Interviewer: The target is an ABM domain-containing protein from the Bacteroidota/Chlorobiota group.

Target sequence: MGKVVFSIRYEVLEDKLEDYFDVIRELKNIIDAEELEDYKVYKVHGKKNQFAELYTFASQEAYDNFDDDPDERVDILMSKLSDLLKPGTSEYLTLKEI

Starting nanobody, numbered sequentially along its chain: QVQLVESGGGSVQAGGSLRLSCAASGSISSIMVMAWFRQAPGKGREGVAVIVLGILYGDAVKGRFTISQDNAKNTLYLQMNSLKPEDTAMYYCAAGSWLEMLLFGNPNGKPDYWGQGTQVTVSS

The two are predicted to dock like this:
Amino acid sequence: MGKVVFSIRYEVLEDKLEDYFDVIRELKNIIDAEELEDYKVYKVHGKKNQFAELYTFASQEAYDNFDDDPDERVDILMSKLSDLLKPGTSEYLTLKEI
Amino acid sequence: QVQLVESGGGSVQAGGSLRLSCAASGSISSIMVMAWFRQAPGKGREGVAVIVLGILYGDAVKGRFTISQDNAKNTLYLQMNSLKPEDTAMYYCAAGSWLEMLLFGNPNGKPDYWGQGTQVTVSS
């Protein structure tokens, strides 16, 4: 049973980078779910203002059963995050370990 | 409690268009995410479209369907163009947290709220 990684890659508006880092810092502090093994955010090497969020699940079962209780703080931060992104730049990719 | 009411379903010939609407009412939070799912006969439920960190479409509908939302009225729309017989399904509106809806491509997706669905039938 291999791990599953959900990834989303996007570009952040240049004048919003400081706000973006503040939001990501807060999200890293509060994102916590039983089914979620890890949450990491990376700068995309060689691409200006591009970042990727990686959500790691220990197994397909953990990914399929993801059902975290809503956390209003997380939802507020995610809504704010969505306003910091350059429109049309988001790409999603779900990966399964072989 | 949140109530989701879909409308706009019906029968159309292949190549036709339909526009679905989903009206949300009740104790819905303005930060709750809404999405479209569908379930074809004999198949599992699958994500169709969602607005989260950008717009995400299922592979089968990308380029043909357009999701939009009227934030002031908590109404979600799905414009379906170039319909094919394989688009025949019950279409559901769903609402949930950002993290749950970010994973909407999961076939066992667990949004907190579901509408009763609206049937779309596409004939050859």

Nothing here is measured; structures and outcomes alike are computed predictions.

My claim is that the I31L/S97N variant binds better than the starting design. Agree or disagree?

Designer: Agree; it is predicted to bind far better and becomes the reference. In CDR1, L31 keeps isoleucine's contacts with target D75 and I76 and also reaches E72 on that helix. In CDR3, N97 brushes target D68 and D69, besides the P70 and D75 that serine grazes. Both may fit this surface more closely, but neither swap can be credited alone.

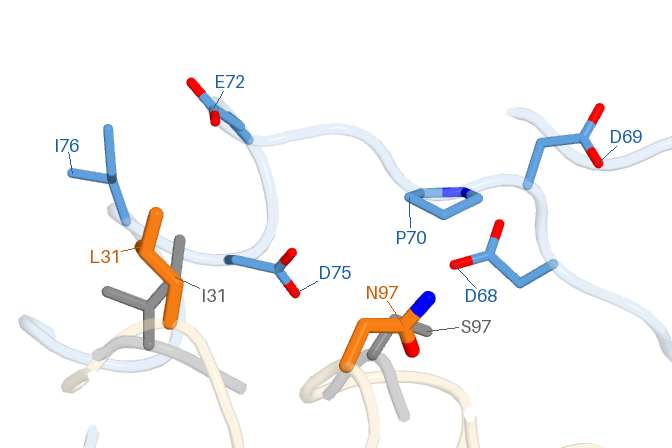
I31L/S97N, with old side chains in gray, new ones in orange, and target D68, D69, P70, E72, D75 and I76 in blue. Dashes in these pictures mark polar contacts in a single prediction; the description keeps to bonds found in a majority of the models.

Interviewer: Is Y57F, in CDR2, likely to strengthen binding?

Designer: No, the prediction is weaker binding. Y57 makes a backbone hydrogen bond to target Y92, which phenylalanine only grazes. Removing a side-chain hydroxyl doesn't directly explain that, though it may shift the loop.

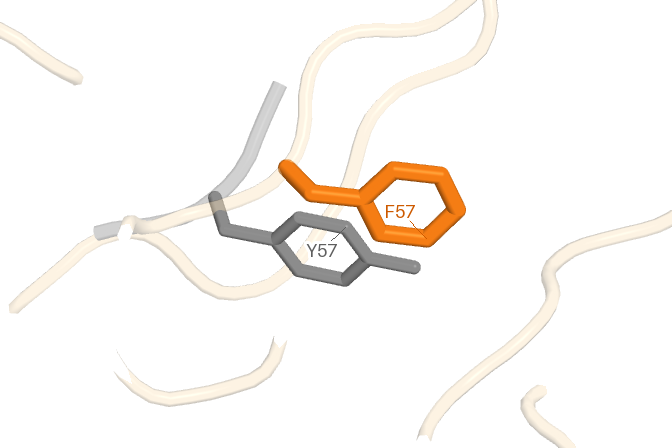
The Y57F swap in the binder.

Interviewer: Would L103V, in CDR3, help or hurt the interaction?

Designer: It is predicted to hurt badly. Leucine nestles against target F6, F57 and F66, whereas valine meets Y63 and F66. It is probably too short to fill this aromatic cluster.

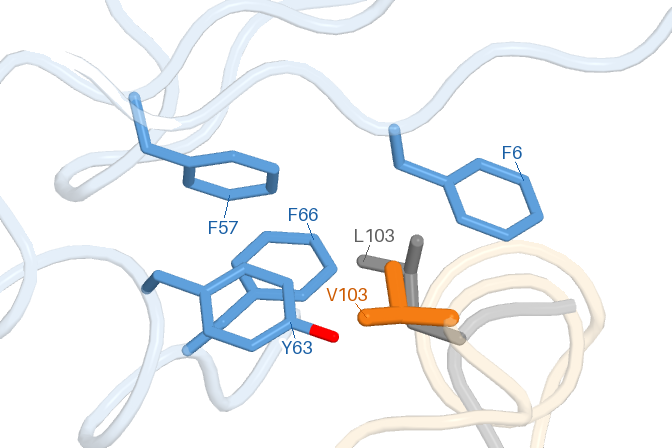
L103V with target F6, F57, Y63 and F66.

Interviewer: Next door, I claim L102I makes a better binder than the reference. Do you agree?

Designer: I disagree; its modelled binding is far worse. Leucine contacts target F6, Y55 and M78, while isoleucine keeps F6 and trades the others for I8. Both are hydrophobic, so where the side chain branches seems to matter.

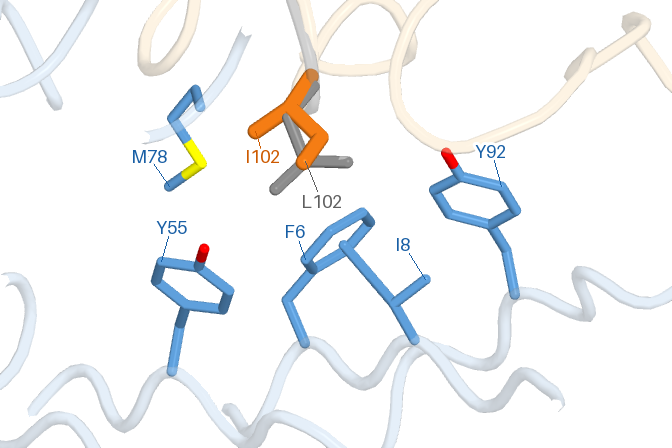
L102I with target F6, I8, Y55, M78 and Y92.

Interviewer: Is the CDR3 pair N97Y/G105Y likely to tighten binding?

Designer: No, it is expected to weaken it greatly. Y97 rests against target D75, giving up asparagine's light touches on the preceding loop. Y105 hydrogen-bonds to target Y92, where glycine only skims Y63. Binder L31, L56 and L99 all lose some packing, so the added bulk may unsettle the fit.

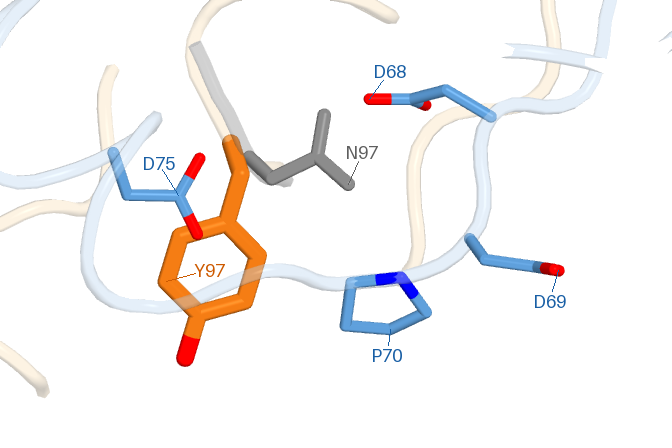
N97Y with target D68, D69, P70 and D75.

Interviewer: Would G109I, further along CDR3, help or hurt?

Designer: It is predicted to help greatly, and this variant becomes the reference. The contacts don't explain why: neither residue steadily touches the target, and some contacts elsewhere disappear. Replacing a flexible glycine might restrain the loop, but that is conjecture.

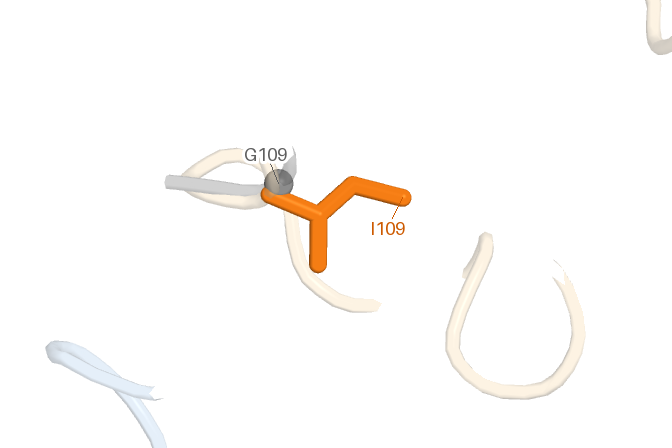
The G109I swap in the binder.

Interviewer: Suppose I claim N97Y alone improves on that reference.

Designer: I disagree; predicted binding is far worse. Tyrosine presses against target P70 and D75 but abandons D68 and D69, and binder L102 loses target M78. A small polar residue seems better suited to this acidic stretch.

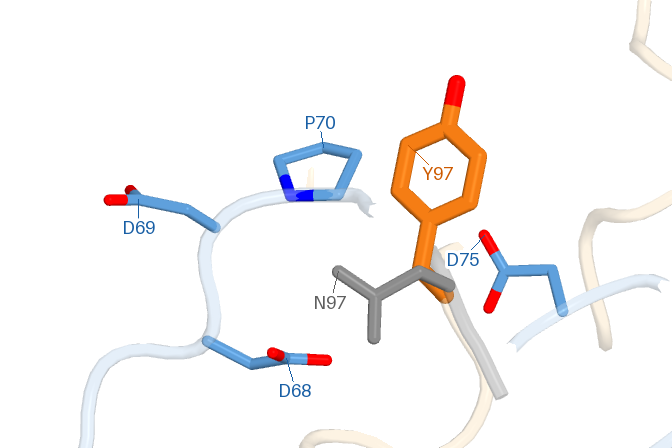
N97Y beside target D68, D69, P70 and D75.

Interviewer: Is G54L/F104W likely to strengthen binding?

Designer: No, the prediction is far worse. In the reference, CDR2's G54 skims target L85 and S90, and CDR3's F104 leans on target Y92. Larger residues might crowd either site, but the variant cannot be placed reliably, so its contacts are unknown.

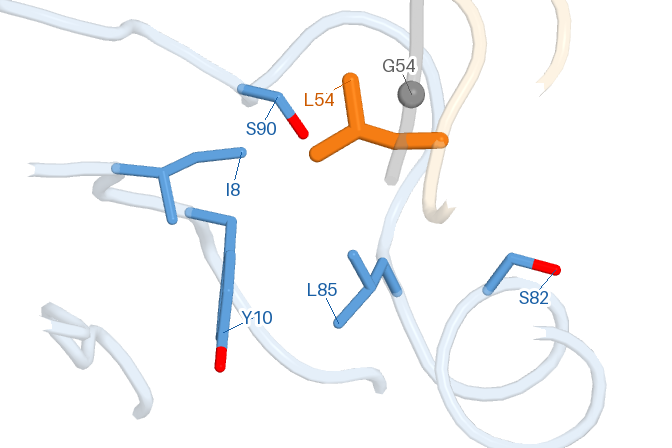
G54L with target I8, Y10, S82, L85 and S90.

Interviewer: Does Y57W help or hurt?

Designer: It hurts predicted binding severely. Like phenylalanine, tryptophan loses the backbone hydrogen bond to target Y92, and binder L53 and L102 both slip off target M78. An aromatic ring alone is apparently not enough here.

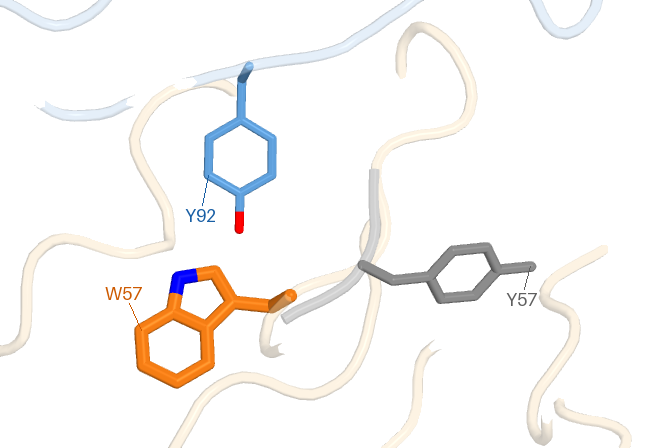
Y57W with target Y92.

Interviewer: My claim is that L103A beats the reference. Agree or disagree?

Designer: Disagree; it is computed to bind far worse. Leucine's packing against target F6, F57 and F66 vanishes, and alanine makes no lasting contact. As with valine, shortening the side chain probably leaves hydrophobic space unfilled.

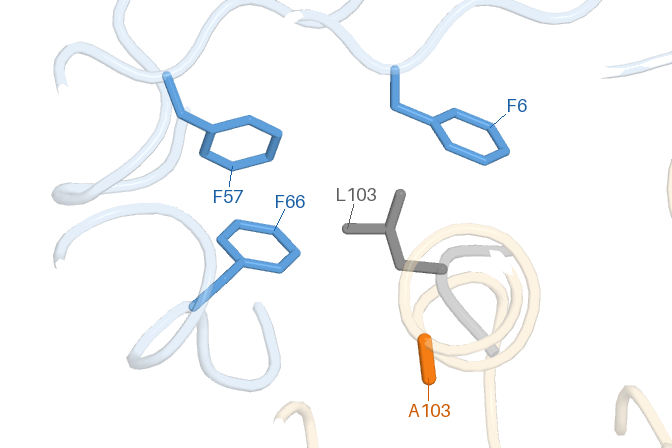
L103A with target F6, F57 and F66.

Interviewer: Is E100T, in CDR3, likely to improve binding?

Designer: No, it is predicted to be about neutral, so E100 stays. Threonine removes a negative charge near target D67 and lightly touches F66 and D68, while binder N97 gains a hydrogen bond to target D68. That sounds favorable, but perhaps the original repulsion costs little.

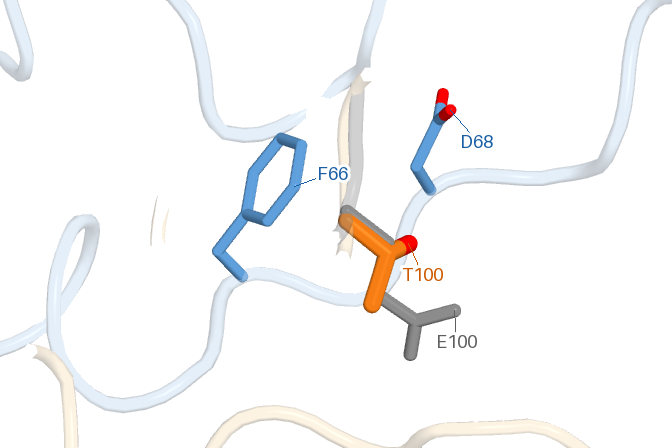
E100T with target F66 and D68.

Interviewer: Would Y57R/G105V help or hurt?

Designer: It is expected to hurt a great deal. The swaps replace the tyrosine bonded to target Y92 and enlarge the glycine beside target Y63. No dependable bound arrangement emerges, so I can't describe new contacts or blame either swap.

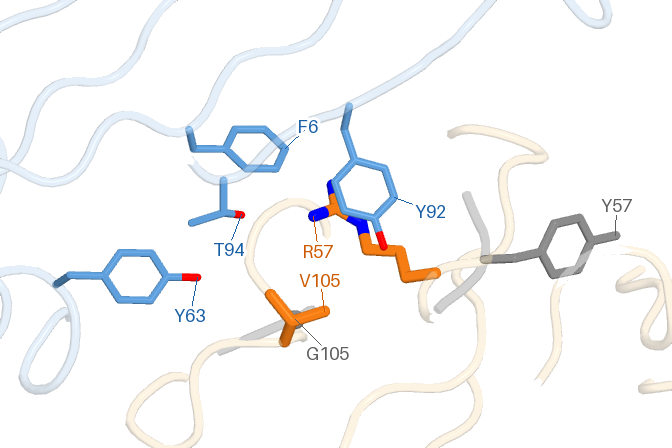
Y57R/G105V laid onto the reference's pose, with target F6, Y63, Y92 and T94.

Interviewer: I claim G58L/L102A binds better than the reference. Do you agree?

Designer: No, its predicted binding is far worse. In CDR2, L58 loses glycine's faint touch on target Y92. A102 merely grazes target F6 and Y92, where leucine sits against F6, Y55 and M78. That lost packing is a plausible cause, though the swaps aren't separated.

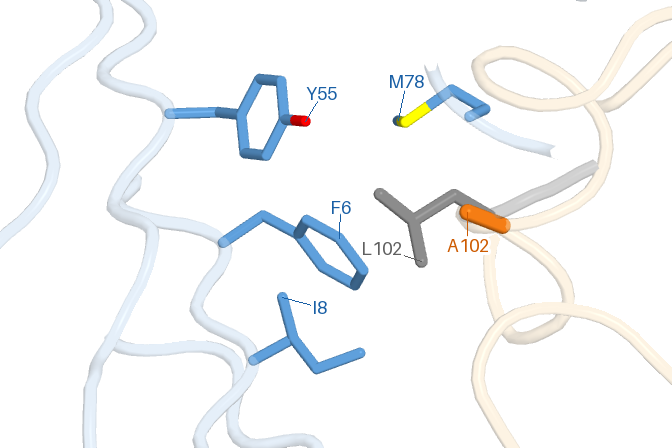
L102A with target F6, I8, Y55 and M78.

Interviewer: Is G58A likely to strengthen binding?

Designer: No, the prediction is about equal, and the reference keeps glycine. Either residue just brushes target Y92, so an added methyl group seems tolerated without offering anything.

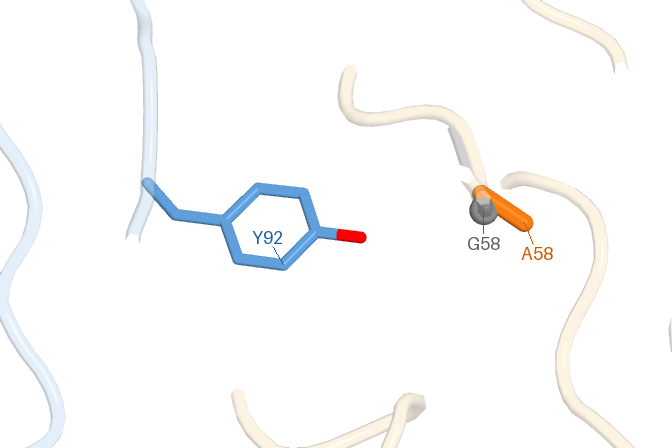
G58A with target Y92.

Interviewer: Would L99Y, in CDR3, help or hurt?

Designer: It hurts modelled binding sharply. Tyrosine keeps leucine's contacts with target F66 and D68 but exchanges Y55 for V74, and binder L102 loses target M78. The larger, more polar side chain may sit differently and disturb nearby packing.

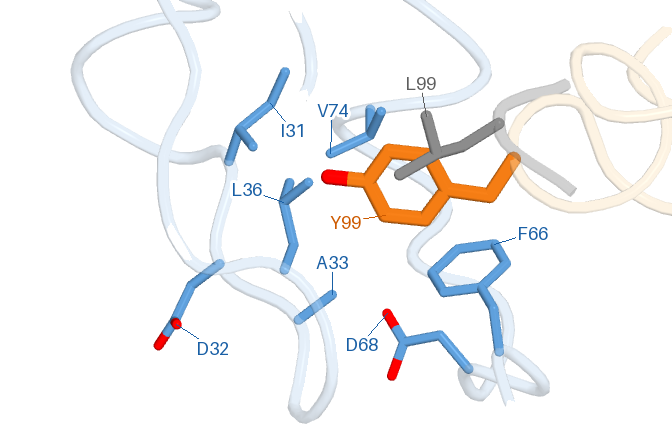
L99Y with target I31, D32, A33, L36, F66, D68 and V74.

Interviewer: My claim is that L56E/L103F makes a better binder. Agree or disagree?

Designer: Disagree; it is predicted to bind far worse. F103 retains leucine's partners and adds target Y55 and Y63. In CDR2, E56 keeps target Y92 but loses I8, and binder Y57 loses its backbone hydrogen bond. A charge on a hydrophobic patch, an oversized ring, or both could be responsible.

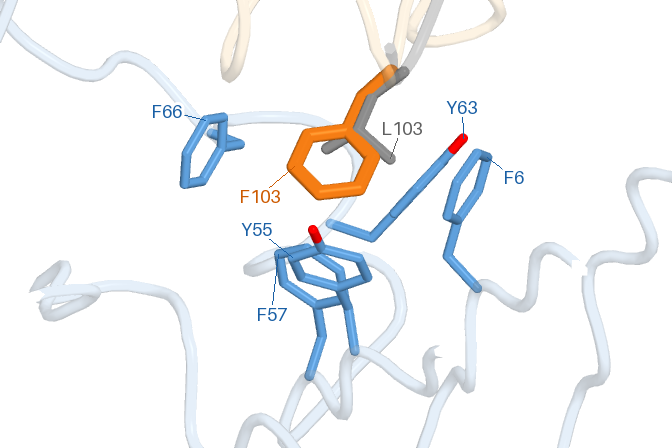
L103F with target F6, Y55, F57, Y63 and F66.

Interviewer: Which variant is best overall?

Designer: I31L/S97N/G109I, which has a confidently modelled interface and is predicted to bind far better than the start.

Its sequence is: QVQLVESGGGSVQAGGSLRLSCAASGSISSLMVMAWFRQAPGKGREGVAVIVLGILYGDAVKGRFTISQDNAKNTLYLQMNSLKPEDTAMYYCAAGNWLEMLLFGNPNIKPDYWGQGTQVTVSS

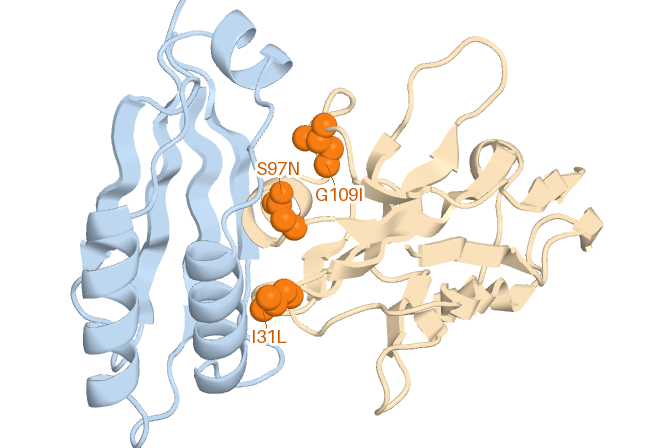
The final complex, with the target pale blue, the binder pale orange, and the I31L/S97N/G109I side chains as orange spheres.

Interviewer: So what does this target want from a binder?

Designer: The predictions favor closely fitted hydrophobic side chains. CDR3 leucines at 99, 102 and 103 cover target F6, Y55, F57, F66 and M78. Binder L53 and W98, never varied here, lie against the helix bearing target M78 and S82, while binder L56 and F104 rest on target Y92, and binder Y57 makes a backbone hydrogen bond to it.

Around that core, they favor L31 paired with a small polar N97, and isoleucine at 109 despite its lack of steady contact. T100 and A58 are tolerated without gain. They argue against shortening L103, changing the branching at 102, putting tyrosine at 97 or 99, or replacing Y57, even with another aromatic residue.